Scientist: Which surface of the target does this binder cover?

Colleague: The target is the toxin RelG from Flavisolibacter ginsenosidimutans, or possibly one domain of it. The binder, a nanobody, lays its CDR3 loop along a strand near the target's N-terminus and across the neighbouring helices. Every structure and outcome here is computed rather than measured.

Scientist: I'll number each chain sequentially, without an antibody scheme.

The target is: MYKVFVSEKVENEVKKIPIQYAKKIVEKINLLSENPRPYGNNKLSGFDNLYRIRVGIYRIIYTIEDEILTVEVVKVDHRNSAYK

The starting binder is: QVQLVESGGGLVQAGGSLRLSCAASGRTSSINAMGWFRQAQGKEREFVATIDWSGGSTYYTNSVKGRFTISRDDATNTVYLQMNSLKPEDTAIYYCAASRIFSLLLGKYAGAYNYWGQGTQVTVSS

The predicted pose of the binder on its target:
């Protein structure tokens, strides 16, 4: 099992999202504690240890540190905006 | 891998008080937050209160602020909900929940919780 950390920045990002999507995003974040590399994950090229999963029109950007069984969620935003 | 057992529910007159308890057992080292939700007949389950394990910070839904207090006892892995000034609209099944996520504000979403108790009935009558 992985520990999943969610920063105040990310908490505030989720707060701005309509509640029906926010519920799904929180469910997906929670599931990273059981499997940090779920089906549909992508490791982002050009970044060390940065991963993405999608939830509808949103995406969750996070890191995985397997040696200490830790996930850190670093961003939640629209799919088309985070790396432009 | 974590079992949660609620107790302390019952029938109480409006204006009265109850204290709910939730004892956690099993792999409790994986718990990073615990909270209370409630479900009235015919309604969706709603958030009541949460407490963060690392810093002890608390967060409440607006309708219970000033009346309900969530607290914890690290020695016994037990969370309490002190409910004062109870109203008929507080009548519900109260569920204890535990989360592996380190986040206070996301704790208002039921989807943040990995483990759930069976619930304890609270009935507030006039």
């Amino acid at each position: 099992m992985y520990k999943v950390f969610v920063s105040e920045k990310v908490e505030n990002e989720v707060k701005k999202i309509p509640i029906q999507y926010a519920k799904k995003i929180v469910e997906k974040i929670n599931l990273l504690s059981e499997n940090p590399r779920p089906y549909g994950n992508n490791k982002l090229s050009g970044f060390d240890n940065l991963y993405r999963i999608r939830v509808g029109i949103y995406r969750i950007i996070y890191t995985i540190e397997d040696e200490i069984l830790t996930v850190e969620v670093v961003k939640v935003d629209h799919r088309n905006s985070a790396y432009k | 891998q974590v079992q949660l057992v609620e107790s302390g529910g019952g029938l109480v007159q409006a204006g009265g008080s109850l204290r709910l308890s939730c004892a956690a057992s099993g792999r409790t080292s994986s718990i990073n937050a615990m909270g209370w939700f409630r479900q009235a007949q015919g309604k969706e389950r709603e958030f009541v209160a949460t407490i963060d394990w690392s810093g002890g910070s608390t967060y409440y839904t607006n309708s219970v602020k000033g009346r309900f207090t969530i607290s914890r006892d690290d020695a016994t892995n037990t969370v309490y909900l002190q409910m004062n000034s109870l109203k008929p609209e507080d009548t519900a099944i109260y569920y204890c929940a535990a989360s592996r996520i380190f986040s206070l504000l996301l704790g208002k979403y039921a989807g943040a919780y990995n483990y759930w108790g069976q619930g304890t009935q609270v009935t507030v009558s006039s």

How does R100M, in CDR3, affect the thermodynamic favourability of binding?

Colleague: It is predicted to be about unaffected. The binder's R100 lies against target M1 and S33, hydrogen-bonds to S33 and forms a salt bridge with E34. Methionine keeps only the M1 contact, while binder S103 gains packing on target E11. Those polar bonds may add little net benefit here. The starting design remains the current lead.

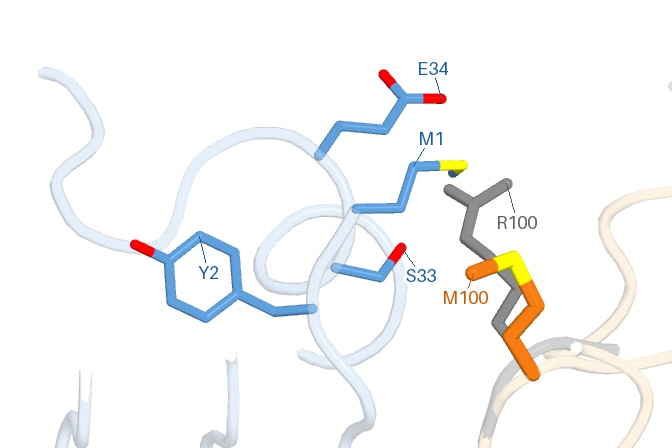
R100M beside target M1, S33 and E34, with the old side chain gray, the new one orange and target residues blue. Here and below, any dashes link polar atoms that lie close in one sampled model; only those that persist from model to model count as bonds in the text.

Scientist: After L104Y, how well does the nanobody bind?

Colleague: Probably less well, so the mutation is dropped. The binder's L104 hydrogen-bonds to target E11 through its backbone. With tyrosine, no reliable pose emerges. A backbone bond doesn't require leucine, so the contacts leave this unexplained.

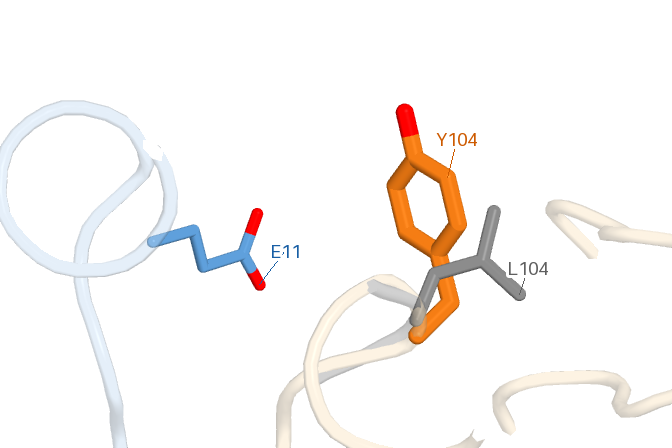
L104Y near target E11.

Scientist: If F102E and G111P went in, would the complex be more or less stable?

Colleague: More stable, by prediction, and this variant becomes the current lead. Binder F102 rests on target K3 and F5 and pairs backbones with V4 and V6. Glutamate keeps that pairing and trades the F5 contact for a salt bridge with K3. Proline at 111 retains the backbone bond to target N30 and adds packing on helical K23 and E27, although binder Y109 leaves K23. Either the charge pair or a stiffer, better-packed loop could be responsible.

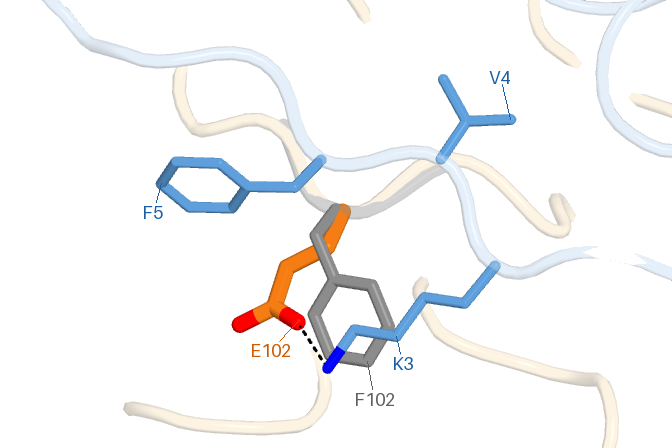
F102E beside target K3, V4 and F5.

Scientist: Which direction does binding move with I101G and P111N?

Colleague: Sharply downward in the prediction, with no dependable pose, so neither is kept. In the current lead, binder I101 sits against target I29 and N30, and P111 against K23 and E27. Glycine removes a hydrophobic side chain and asparagine gives up proline's rigidity. Both could loosen the loop.

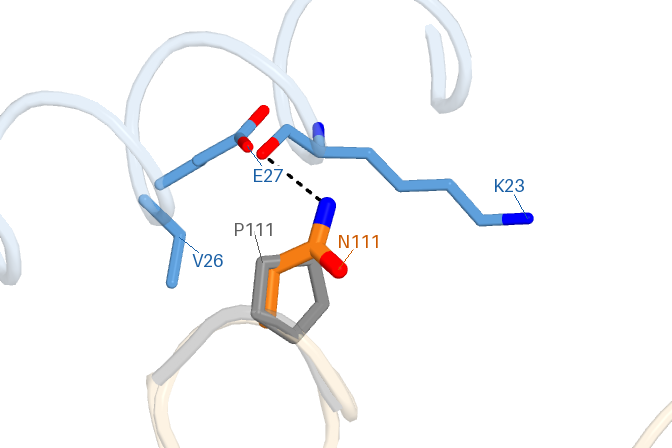
P111N with target K23, V26 and E27.

Scientist: Should I expect R27P with Y109E to boost binding?

Colleague: No, expect a decline, and the current lead stands. Binder position 27, in CDR1, makes no lasting target contact as either residue. Y109 covers the target's nonpolar V14, A22 and V26, whereas glutamate touches K23 and V26. Binder E102 also loses its backbone bond to V6. A charge plausibly suits that patch poorly, though the proline could contribute.

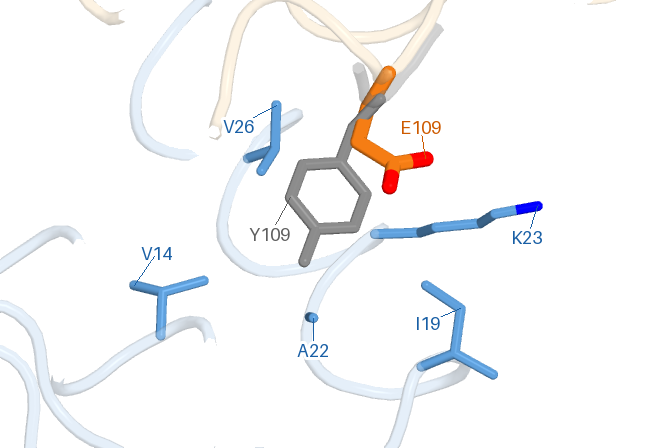
Y109E among target V14, I19, A22, K23 and V26.

Scientist: What do R27Y and R100K do to the favourability of binding?

Colleague: The computed favourability goes down, so both are discarded. Lysine keeps arginine's packing on target M1 and S33 and the E34 salt bridge, but lacks the S33 hydrogen bond. Methionine lacks it too without penalty, so that is a poor explanation. Binder Y27 makes no steady contact, leaving the cause unclear.

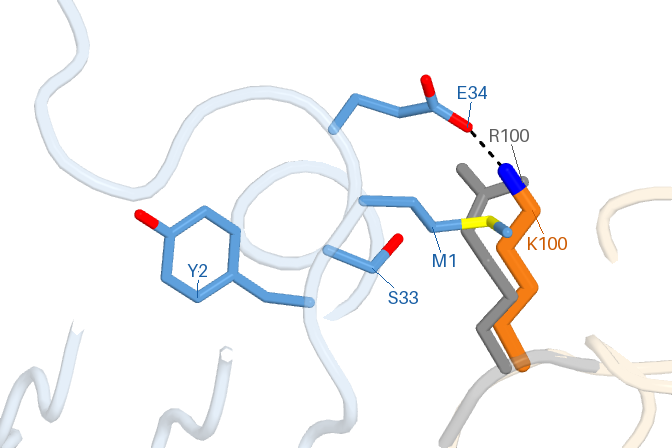
R100K near target M1, S33 and E34.

Scientist: How well does it bind after L105G and Y109F?

Colleague: Probably less well than the current lead, which stays. Glycine at binder 105 preserves the backbone bond to target E11 but loses leucine's packing there. Phenylalanine at 109 keeps A22 and V26, exchanging V14 for I19 and K23, while binder P111 comes off K23. Lost packing at 105 is a reasonable suspect, but the missing hydroxyl may matter too.

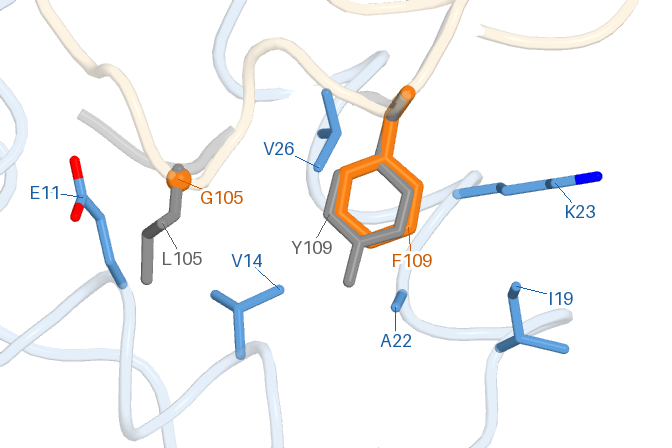
Y109F and L105G with target E11, V14, I19, A22, K23 and V26.

Scientist: With L106N and P111I, is the complex more or less stable?

Colleague: Far less stable in the model, with no trustworthy pose, so neither carries forward. Binder L106 nestles among target V6, E11, V14 and V26, a largely hydrophobic site between strand and helices. Asparagine would bring a polar amide there, which is likely costly. Isoleucine also removes the proline ring that meets K23 and E27, so the blame may be shared.

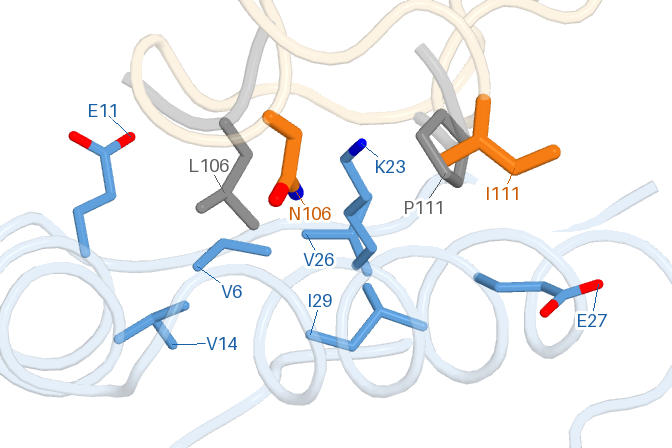
P111I and L106N amid target V6, E11, V14, K23, V26 and E27.

Scientist: Which way does binding go with R27M and L104E?

Colleague: Downward, as predicted, and the current lead is unchanged. Binder 27 still has no steady partner, and E104 keeps leucine's backbone bond to target E11. Neighbouring glutamates might repel, but that cannot explain the tyrosine result at 104, and R27M isn't separated out.

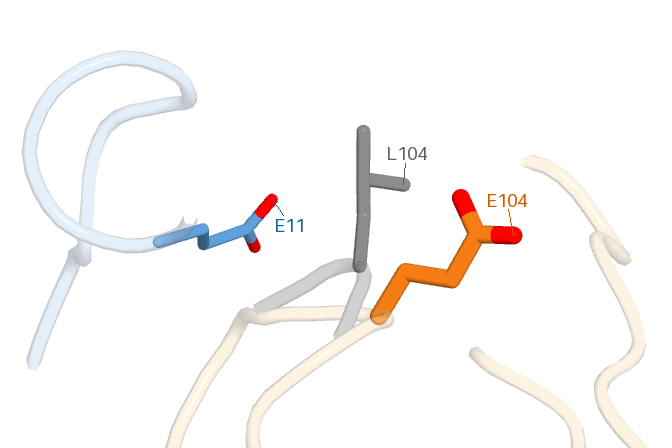
L104E next to target E11.

Scientist: Should I expect a boost from R100T and A112L?

Colleague: No, a decline is likely, so both are left out. Threonine only grazes target N30 and S33, giving up arginine's M1 packing and polar bonds. Binder A112 merely brushes V26 and N30, while leucine packs against V26 and bonds to N30 through its backbone. Meanwhile, binder E102 loses its backbone pairing with V4 and V6. Disturbed strand pairing may outweigh the new helix contacts.

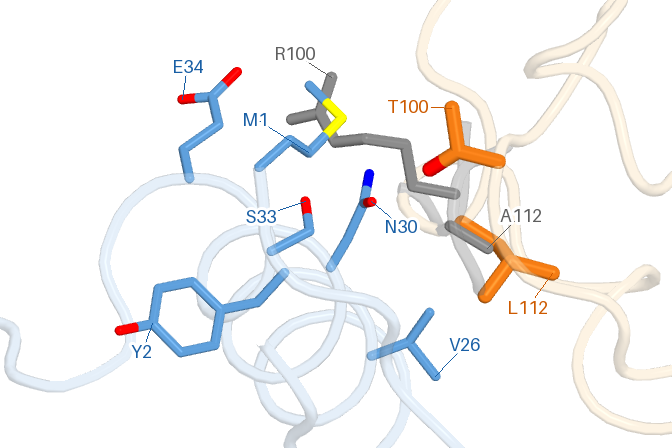
R100T and A112L with target M1, V26, N30, S33 and E34.

Scientist: How is favourability affected by Y113R and N114Q?

Colleague: It falls steeply in the prediction, no convincing pose appears, and the current lead holds. Binder Y113 hardly touches target N30, while N114 hydrogen-bonds to it. The longer glutamine might misplace that amide, or losing tyrosine might unsettle the loop.

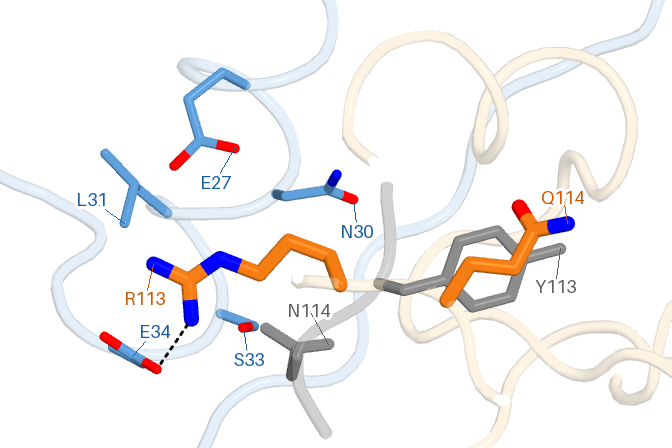
Y113R and N114Q near target E27, N30, S33 and E34.

Scientist: After L106D and P111V, how well does it bind?

Colleague: Probably far less well, so neither stays. Aspartate abandons leucine's site among target V6, E11, V14 and V26, just skimming K15. Valine at 111 keeps E27 and the N30 bond, swapping K23 for V26. The loop rearranges: binder L104 reaches V26 and L105 reaches V14, while the bonds from E102 to V6 and from S103 and L104 to E11 disappear. This suggests a hydrophobic site rejecting a charge, though proline is lost here too.

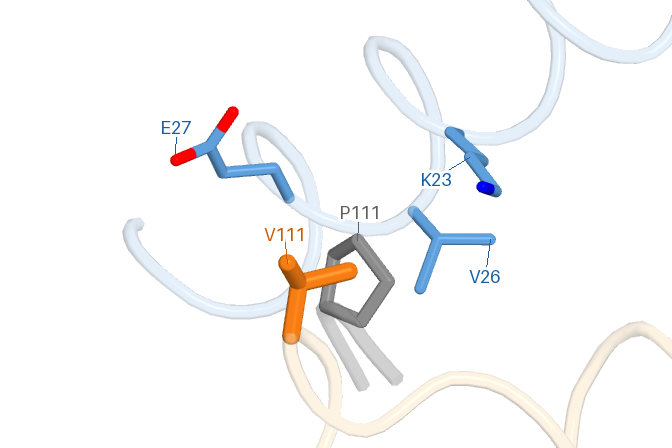
P111V against target K23, V26 and E27.

Scientist: Would R27I with I101Y make the complex more or less stable?

Colleague: Much less stable, going by the prediction, and both are dropped. No pose is credible. Binder R27 has no regular target contact to lose, while I101 fits against I29 and N30. Tyrosine may be too large for that space, although it isn't tested alone.

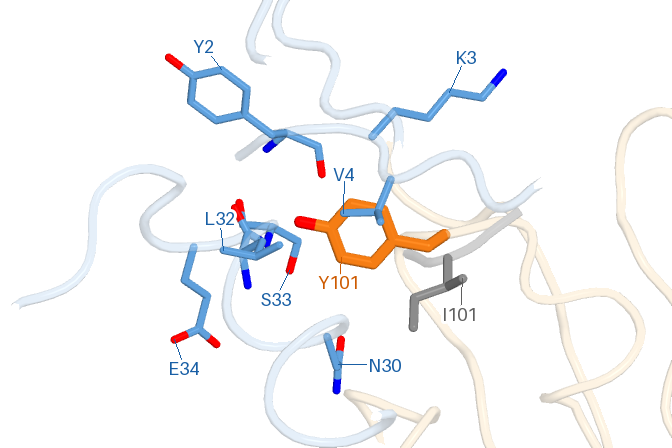
I101Y, laid onto the earlier design's pose, near target V4, N30, S33 and E34.

Scientist: Where does binding move with L105I and L106Y?

Colleague: Far downward in the model, with no settled pose, so the current lead remains. Binder L105 packs against target E11 and bonds to it through the backbone, and L106 fills the site by V6, V14 and V26. Isoleucine moves a branch closer to the backbone, and tyrosine adds bulk and a hydroxyl. Either could disturb the fit.

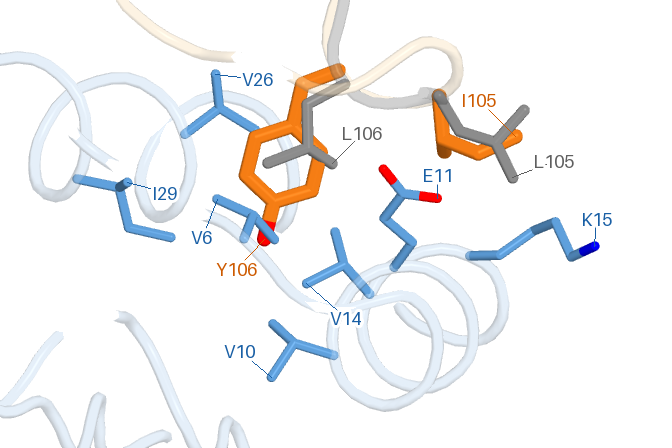
L106Y and L105I among target V6, E11, V14, K15 and V26.

Scientist: Should I expect L105I alone to boost binding?

Colleague: Yes, a boost is likely, and this becomes the current lead. Isoleucine gives up the backbone bond to target E11 but packs on both E11 and K15. Binder Y109 gains I19 and K23, and binder S29 gains a backbone bond to K3. The links from L104 to E11, E102 to V6 and P111 to K23 go. Better helix packing seems to outweigh those losses, which points to L106Y as the trouble in the preceding pair.

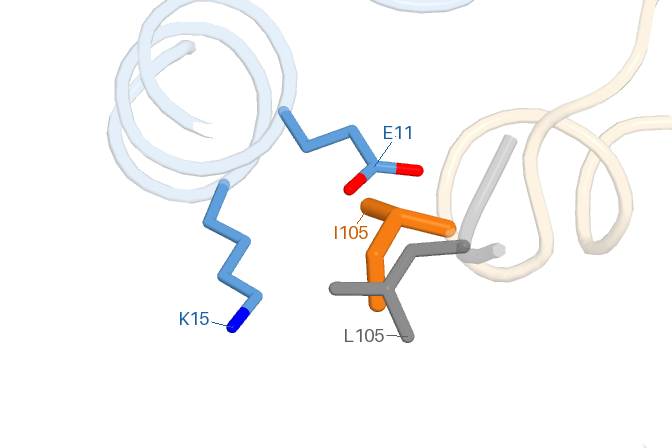
L105I beside target E11 and K15.

Scientist: What happens to favourability with Y113P?

Colleague: It is predicted to drop greatly, without a reliable pose, so tyrosine stays. Binder Y113 has only a glancing contact with target N30, too little to explain this. Its ring may support the loop's shape, or proline may distort the backbone.

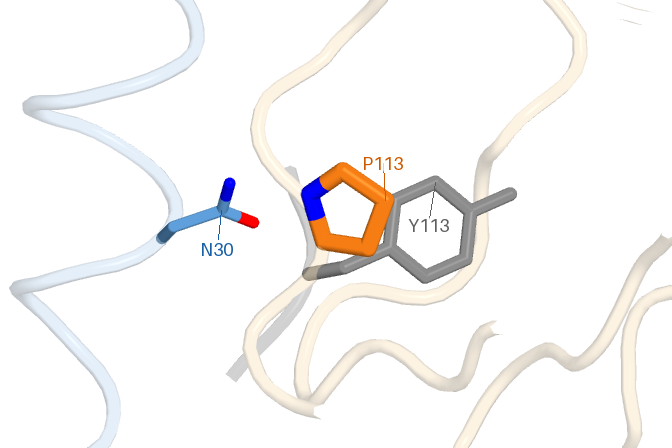
Y113P near target N30.

Scientist: And after I101M with Y113D, how well does it bind?

Colleague: Probably much less well, and the current lead is retained. Again, no pose can be trusted. Binder I101 now lies against target V4, I29 and N30. Methionine is hydrophobic too, but longer and more flexible, and aspartate replaces the ring at 113 with a charge. Every replacement at either position has come with a large predicted loss, but this pair cannot apportion it.

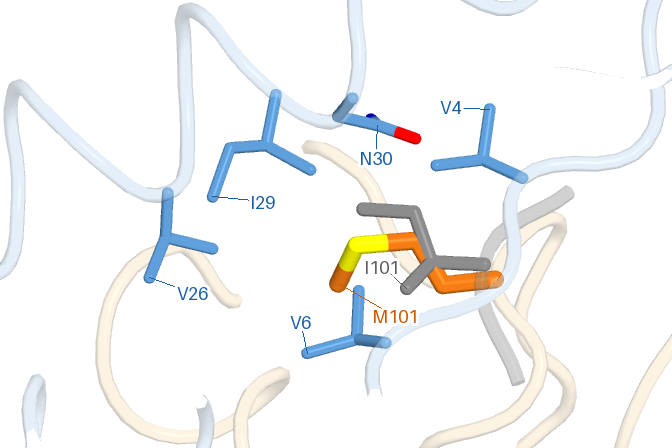
I101M among target V4, V6, V26, I29 and N30.

Scientist: If E102S and G107L went in, would the complex be more or less stable?

Colleague: More stable, as modelled, making this the current lead. By now, binder E102 pairs backbones with target V4 and rests on F5, without the K3 salt bridge, and serine does the same. Position 107 has no steady contact before or after. Binder A112 gains a backbone bond to N30, while I101 loses I29. The mutated residues' contacts don't explain the gain, so a change in loop shape is only a guess.

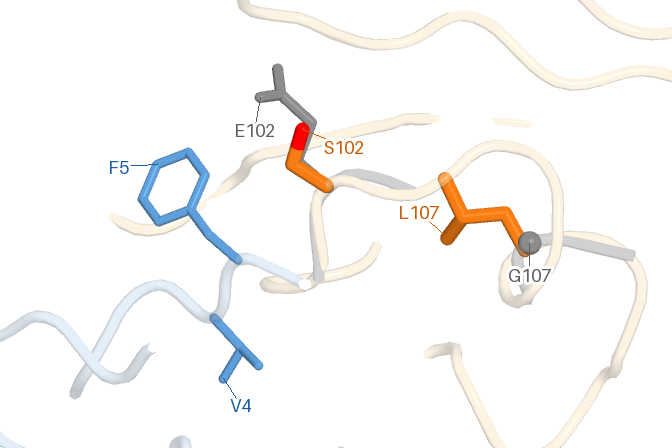
E102S beside target V4 and F5.

Scientist: Which direction does binding take with S102T and N114G?

Colleague: Steeply downward, by prediction, so neither is adopted. Threonine keeps serine's contacts and adds a hydrogen bond to the target's V4 backbone. Glycine loses asparagine's bond to N30, and binder A112's bond to N30 goes too. Binder I101 and L106 gain I29 and E11 respectively, but L106 leaves I29 and binder N32 leaves F5. Weaker anchoring at N30 seems the likelier cause, though it isn't isolated.

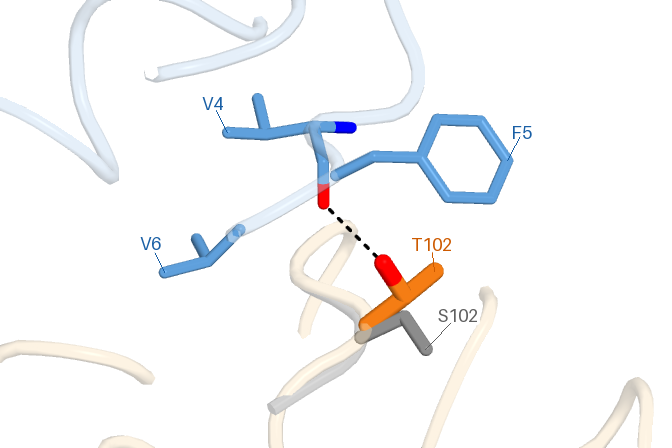
S102T along target V4, F5 and V6.

Scientist: Which design comes out best overall?

Colleague: The one carrying F102S, L105I, G107L and G111P relative to the start. It is predicted to bind far better, with a confidently modelled interface.

Its sequence is: QVQLVESGGGLVQAGGSLRLSCAASGRTSSINAMGWFRQAQGKEREFVATIDWSGGSTYYTNSVKGRFTISRDDATNTVYLQMNSLKPEDTAIYYCAASRISSLILLKYAPAYNYWGQGTQVTVSS

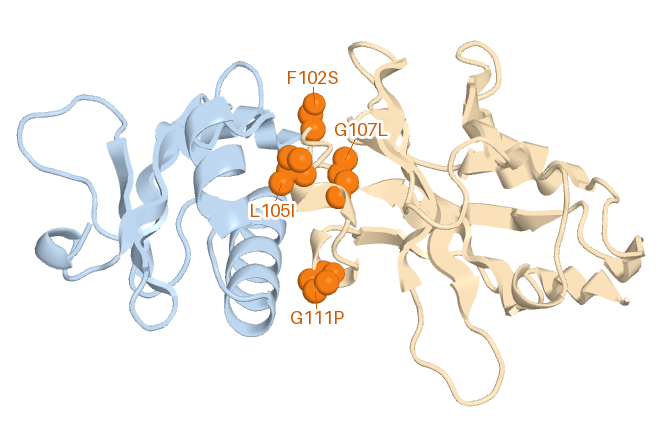
The final complex, with the target pale blue, the binder pale orange and side chains changed from the start as orange spheres.

Scientist: So what does this target want from a binder?

Colleague: The predictions favor a CDR3 that pairs backbones with the strand at target V4 and packs hydrophobic side chains against the helices. That means isoleucine at binder 101 against V4 and N30, isoleucine at 105 against E11 and K15, leucine at 106 among V6, V14, V26 and I29, and tyrosine at 109 over I19, A22, K23 and V26. Small, polar serine suffices at 102.

Around that core, they favor hydrogen bonds from binder S103 to target E11, and from N114 and the backbones of P111 and A112 to N30. Position 100 accepts arginine or methionine, both long enough to reach M1. They argue against polar, charged or bulky residues at 106, a charge at 109, and replacing I101, L104, P111, Y113 or N114, though much of that evidence comes from paired mutations.